# Side-chain swaps in a minibinder against a TraR/DksA family regulator

Target, a TraR/DksA family transcriptional regulator from unclassified Gammaproteobacteria (possibly a single domain): MNDHEAIRQRLLAQKQELLHRAAKVRADITRSSGPLDKDFAEQVVQMENDAVLAGISEATAAELAQIGRALAQLDQGSYGHCSRCGEVIDARRLQALPYSDRCISCAEAAG

Starting minibinder, 75 residues: SEEEEEQEEDIQIILEIFNLILEKNEKILKKFLKKFKKLKKKGKKPSKKDIELFKTALKIYARHLKKALNFIDSQ

The binder laid two helices along a mostly helical face of the target. Helix 1 ran from target Lys15, past Arg26 and Ile29, to the loop around Leu36. Helix 2 returned over target Phe40, Val44, Met47 and Glu58.

Every structure and binding outcome here came from prediction, and nothing was measured. Each mutant was built on the best design so far, called the template, and its swaps were kept only if it outranked that template.

## 1. R63Y

Binder Arg63, on helix 2, formed a salt bridge with target Glu48. With R63Y, predicted binding stayed put. The tyrosine only grazed target Ala51, which suggested that the bridge was dispensable.

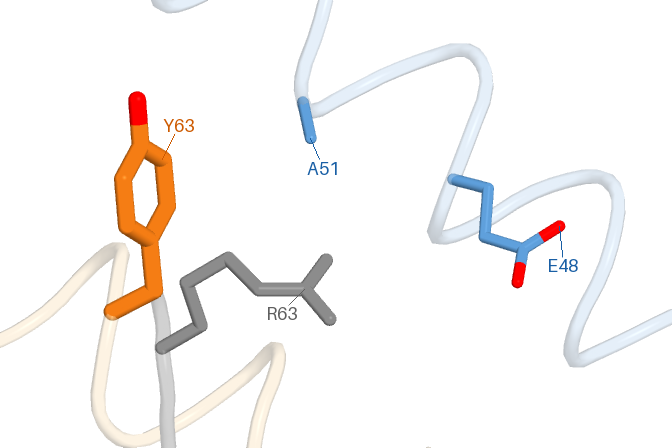
R63Y near target Glu48 and Ala51, with the old side chain gray, the new one orange and target residues blue. These views use one predicted model apiece and draw its polar contacts as dashes; some don't hold up in repeat predictions, and the text doesn't count them.

## 2. E3S and L53E

Binder Glu3 lay near the like-charged target Asp75, while Leu53, on helix 2, packed against target Phe40, Ala41 and Val44. Carrying both swaps, the modelled complex appeared less stable than the template's. Ser3 made no steady contact, and Glu53 lost target Val44. A carboxylate on this nonpolar patch was a plausible cost, though it was not tested alone.

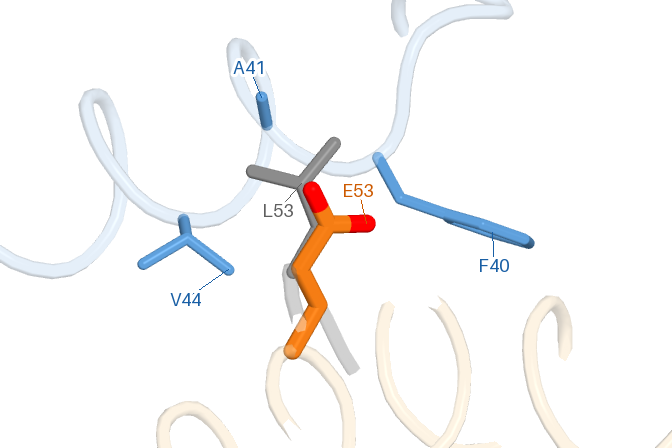
L53E beside target Phe40, Ala41 and Val44.

## 3. K27R and S74L

Binder Lys27, on helix 1, brushed target Leu36, and Ser74, at the end of helix 2, had no steady partner. In prediction, this mutant behaved as an improved binder, and it became the template. Arg27 packed on target Leu36 and hydrogen-bonded to the backbone of Ser33 and Gly34, while Leu74 made no lasting contact. Guanidinium suits exposed backbone carbonyls, but the pair could not show which swap mattered.

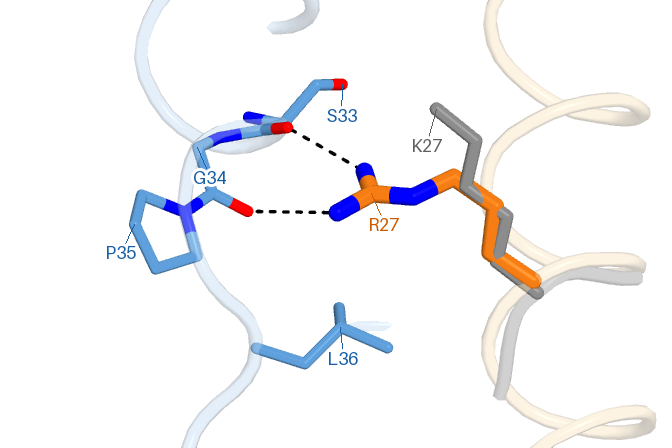
K27R at the target loop of Ser33, Gly34, Pro35 and Leu36.

## 4. R27K

This swap reverted binder Arg27, which held the target's Ser33 to Leu36 loop, and left Leu74 in place. The mutant was predicted to bind about as well as the template. Lys27 lost the backbone hydrogen bonds, so they apparently counted for little. That pointed to Leu74 for the earlier gain, although its contacts offered no explanation. The template kept Arg27.

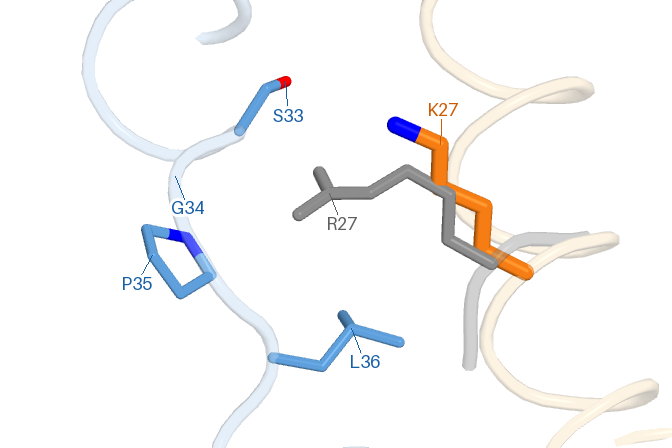
R27K beside target Ser33, Gly34, Pro35 and Leu36.

## 5. I17Y, K24H and D50M

On helix 1, binder Ile17 nestled among target Ala22, Val25, Arg26, Ile29 and Ser57, and Lys24 bonded to target Ser32, Gln46 and Asp50. The binder's own Asp50 touched target Phe40. With the three swaps, predicted binding fell sharply. No reliable bound arrangement emerged, so crowding by tyrosine and loss of the lysine's salt bridge remained conjectures.

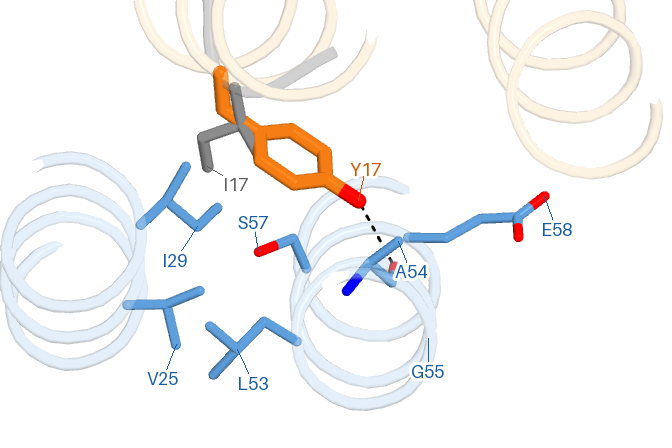
I17Y with target Val25, Ile29, Leu53, Ala54, Gly55, Ser57 and Glu58.

## 6. E3F, F32T and I60K

Binder Glu3 touched target Ala72, Phe32 covered target Phe40 and Val44, and Ile60, on helix 2, lay across target Met47 and Glu48. The computed complex appeared less stable with these swaps. Phe3 stayed on target Ala72, Thr32 lost Val44, and Lys60 added a salt bridge to Glu48. Thinner nonpolar cover around target Phe40 may have contributed, but no swap was isolated.

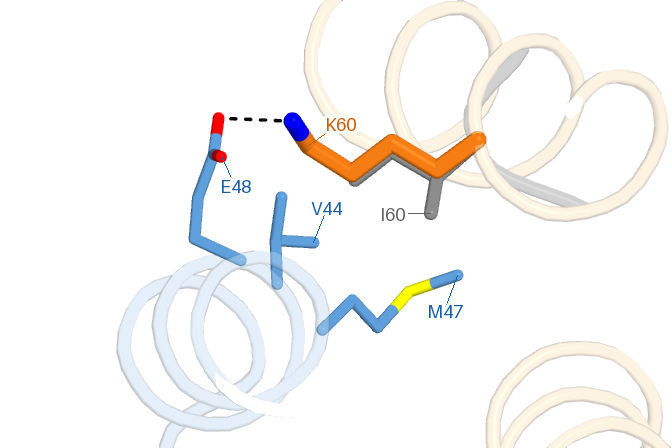
I60K near target Val44, Met47 and Glu48.

## 7. E16R and L53M

Binder Glu16 paired with target Arg26, and Leu53 sat on target Phe40, Ala41 and Val44. The mutant was modelled as a severely compromised binder. Arg16 put positive charge next to target Arg26, and Met53 no longer reached Val44. Repulsion, poorer packing or both could have been responsible.

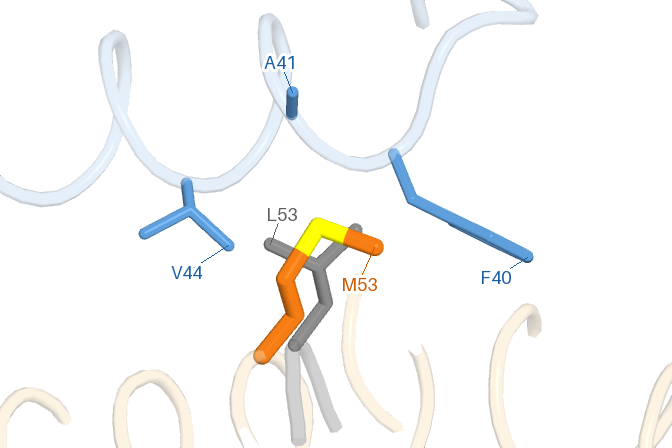
L53M against target Phe40, Ala41 and Val44.

## 8. L53I

Binder Leu53, in contact with target Phe40, Ala41 and Val44, was swapped alone for its isomer. The L53I mutant was predicted to bind far less avidly than the template. Isoleucine touched the same three residues, so the contacts did not explain the drop. Perhaps the patch required leucine's particular shape, with its branch one carbon farther from the backbone.

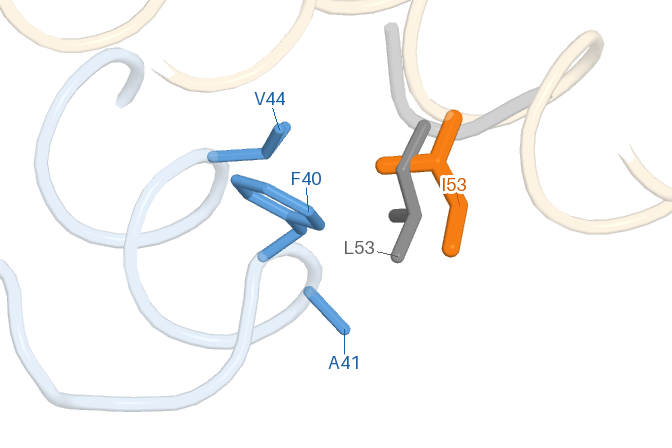
L53I with target Phe40, Ala41 and Val44.

## 9. I14S, N25H and K67H

Binder Ile14 rested on target Ala61, Asn25 on target Met47, and Lys67 on target Glu58. With all three swapped, predicted binding went down. His25 gained a hydrogen bond to target Asp50, but Ser14 and His67 barely reached the target. Lost packing around target Glu58 and Ala61 may have outweighed the new bond.

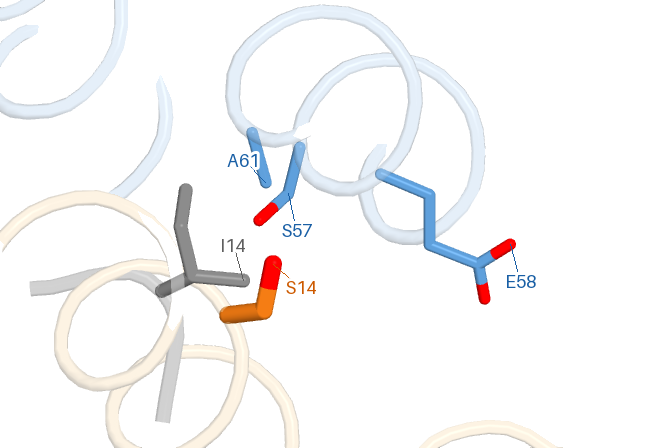
I14S near target Ser57, Glu58 and Ala61.

## 10. I17D

Binder Ile17 filled the space among target Ala22, Val25, Arg26, Ile29 and Ser57. Carrying I17D, the modelled complex appeared less stable than the template's. Aspartate formed a salt bridge with target Arg26 and a hydrogen bond to Ser57, but let go of Ala22 and Val25. The polar bonds probably could not repay the lost hydrophobic packing and the cost of stripping water from a charge.

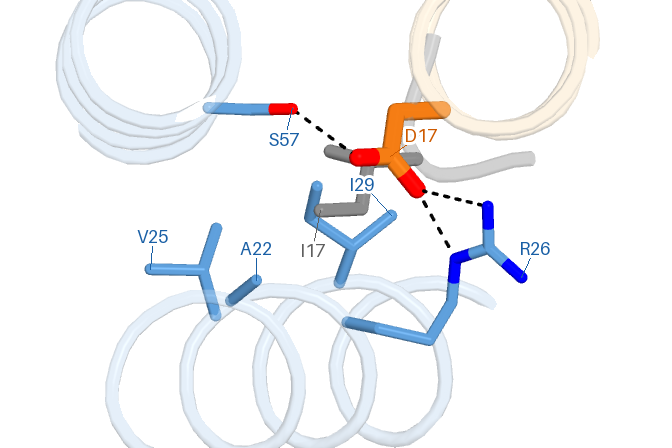
I17D among target Ala22, Val25, Arg26, Ile29 and Ser57.

## 11. Q7N, F18H and H64M

Binder Gln7 skimmed target Ala65, Gly68 and Arg69, Phe18 skimmed target Ala54 and Glu58, and His64 packed on target Asp50 and Ala51. This mutant was predicted to be an improved binder and became the template. Asn7 and His18 had no steady partners, while Met64 lay on target Ala51. Flexible, nonpolar methionine may have suited that small side chain, but the contacts did not clearly account for the gain.

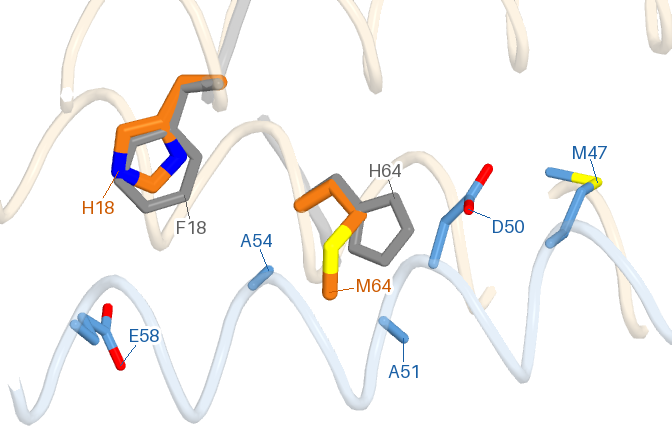
H64M and F18H with target Met47, Asp50, Ala51, Ala54 and Glu58.

## 12. I17F, K24E and L53K

Binder Ile17 packed between target Val25, Arg26 and their neighbours, Lys24 bridged to target Asp50, and Leu53 lay on the target's Phe40 patch. The mutant was expected to bind far less avidly than the template. It could not be placed with confidence. Added bulk at 17, an acid facing an acid at 24 and a charge on nonpolar surface at 53 were all possible causes.

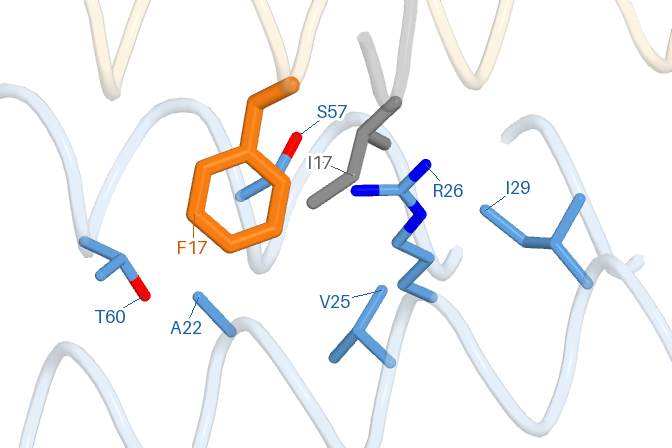
I17F with target Ala22, Val25, Arg26, Ile29, Ser57 and Thr60.

## 13. I13P

Binder Ile13, within helix 1, touched target Ala22, Ala23 and Arg26. With I13P, computed binding held level. Proline made only glancing contact with target Leu19 and Ala22, and binder Glu6 lost its bridge to target Lys15. These contacts seemed peripheral, though the tolerance was surprising because proline usually disrupts helices.

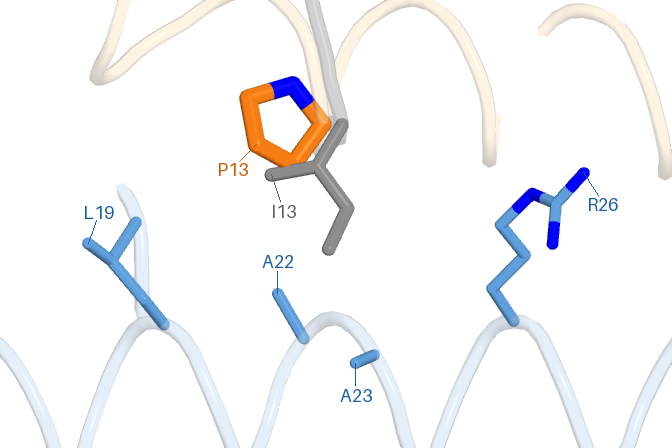
I13P near target Leu19, Ala22, Ala23 and Arg26.

## 14. E6I and I60A

Binder Glu6 paired with target Lys15, and Ile60 spanned target Met47 and Glu48. With both swaps, the predicted complex appeared far less stable. Ile6 merely packed on target Lys15, which also lost its bridge to binder Asp10, and Ala60 reached only Met47. The missing charge pairs, a gap left by alanine, or both may have been to blame.

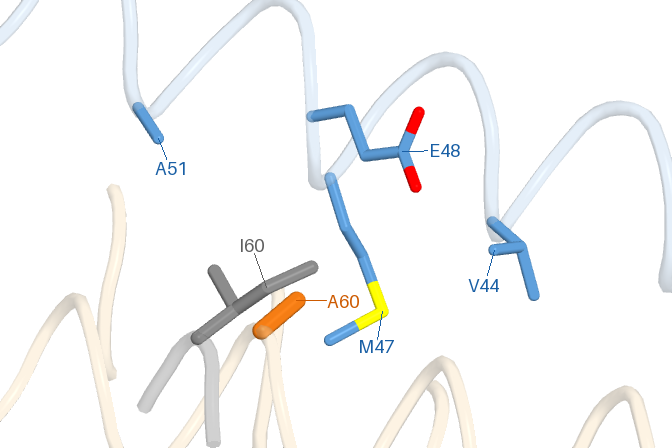
I60A beside target Val44, Met47, Glu48 and Ala51.

## 15. F71V

Binder Phe71, late in helix 2, rested on target Ala61. The F71V mutant behaved in the model as an improved binder and became the template. Valine touched both target Glu58 and Ala61, and binder Asn7, Ile11 and Ile14 gained contacts with target Gly68, Ala61 and Ser57, respectively. The smaller side chain probably let this end of the binder settle closer, although binder Glu16 lost its bridge to target Arg26.

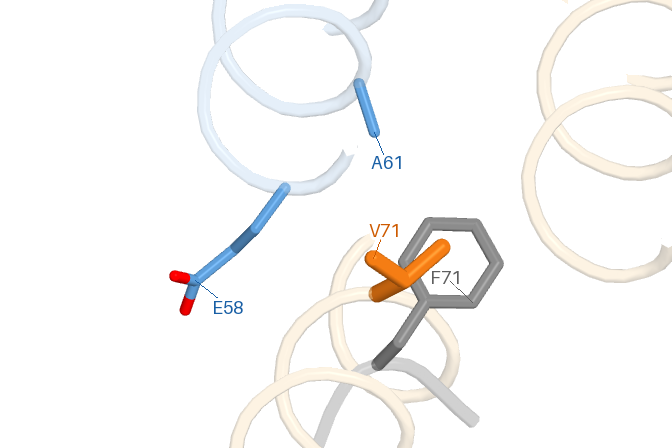
F71V next to target Glu58 and Ala61.

## 16. I60R and Y61F

Binder Ile60 packed on target Met47 and Glu48, while Tyr61 just brushed Met47. The mutant was predicted to bind about as well as the template. Arg60 kept both contacts, bridged to target Glu48 and hydrogen-bonded to the Val44 backbone, and Phe61 packed on Met47. Arginine's long stem apparently stood in for isoleucine, with the extra bonds bringing no net benefit.

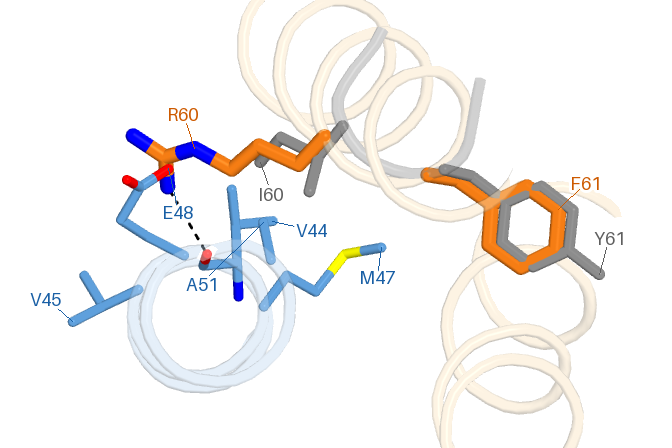
I60R and Y61F with target Val44, Val45, Met47, Glu48 and Ala51.

## 17. E3I and I11V

Binder Glu3 sat near target Asp75, and Ile11 touched target Ala61. With these swaps, predicted binding did not move. Ile3 removed the like-charge pairing and packed on target Leu71 and Ala72, whereas Val11 lost steady contact. The effects either cancelled or were both minor.

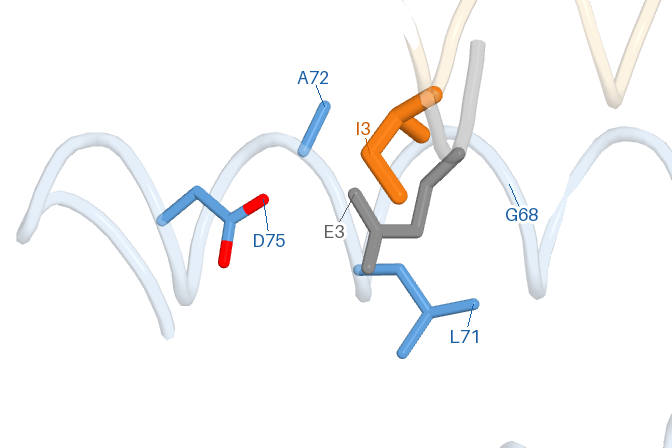
E3I near target Gly68, Leu71, Ala72 and Asp75.

## 18. K31Y

Binder Lys31, late in helix 1, lay against target Leu36 and Phe40. Carrying K31Y, the modelled complex appeared as stable as the template's. Tyrosine added target Gln43, but neighbouring binder residues lost contacts with target Leu36 and Val44. The ring seemed to redistribute packing without improving it.

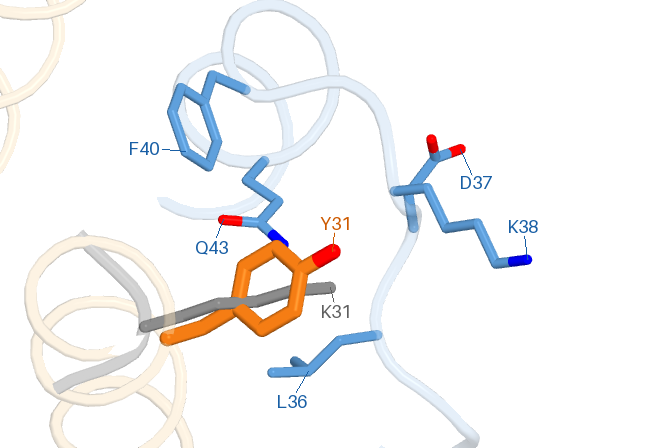
K31Y with target Leu36, Asp37, Lys38, Phe40 and Gln43.

## 19. H18L and F32V

In this template, binder His18 packed on target Ala54, Ser57 and Glu58 and hydrogen-bonded to Ser57, while Phe32 covered target Phe40 and Val44. The mutant was computed to be equivalent to the template. Leu18 kept target Ala54 and Ser57, and Val32 kept only Phe40. Neither ring appeared essential, at least with aliphatic replacements made together.

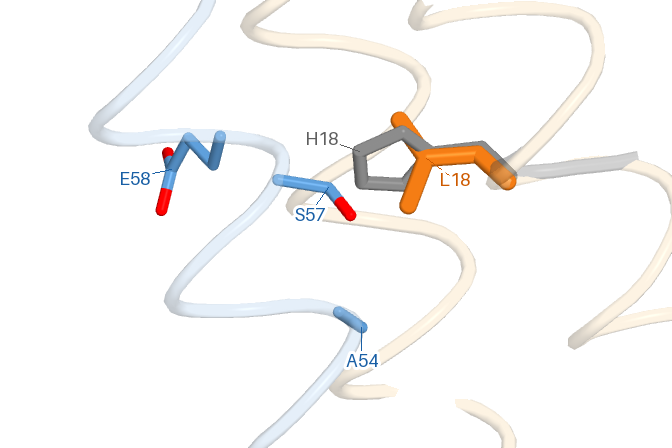
H18L beside target Ala54, Ser57 and Glu58.

## The best design and the target's preferences

The best design was mutant 15, carrying Q7N, F18H, K27R, H64M, F71V and S74L. It had a confidently modelled interface and was predicted to bind far better than the start. Its Leu74 now packed on target Ala61, Ala62 and Ala65.

Final sequence: SEEEEENEEDIQIILEIHNLILEKNERILKKFLKKFKKLKKKGKKPSKKDIELFKTALKIYARMLKKALNVIDLQ

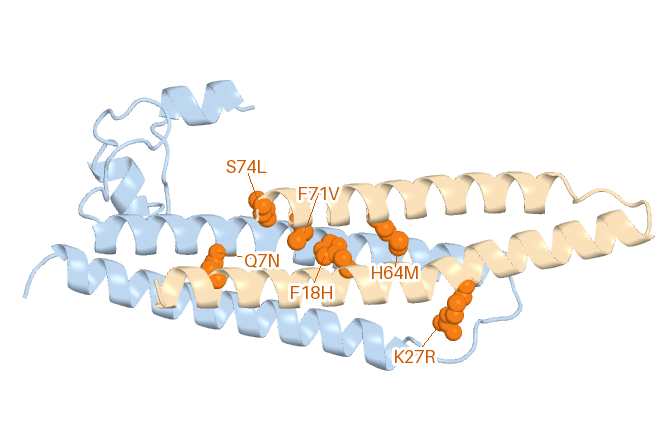
The final complex, with the target pale blue, the binder pale orange and side chains that differ from the start as orange spheres.

The predictions favored closely fitted aliphatic side chains. The clearest cases were binder Leu53 on target Phe40, Ala41 and Val44, and binder Ile17 beside target Ala22 and Arg26. Every mutant altering either position ranked lower, including the single swaps L53I and I17D. Over target Glu58 and Ala61, compact valine was preferred to phenylalanine at binder position 71, and indirect evidence supported leucine at 74.

Results from combined swaps were less certain. They favored a substantial side chain, isoleucine or arginine, at binder position 60 over target Met47, and retention of Ile14 and of Lys24 opposite target Asp50. Asn7, His18 and Met64 helped as a group. Binder positions 13, 27, 31 and 63 each tolerated a swap.

The predictions argued against charges at binder positions 17 and 53 and, more tentatively, against rings at 17, alanine at 60 and positive charge facing target Arg26. New salt bridges did not by themselves signal a gain, and fit to the target's nonpolar patches appeared to matter more.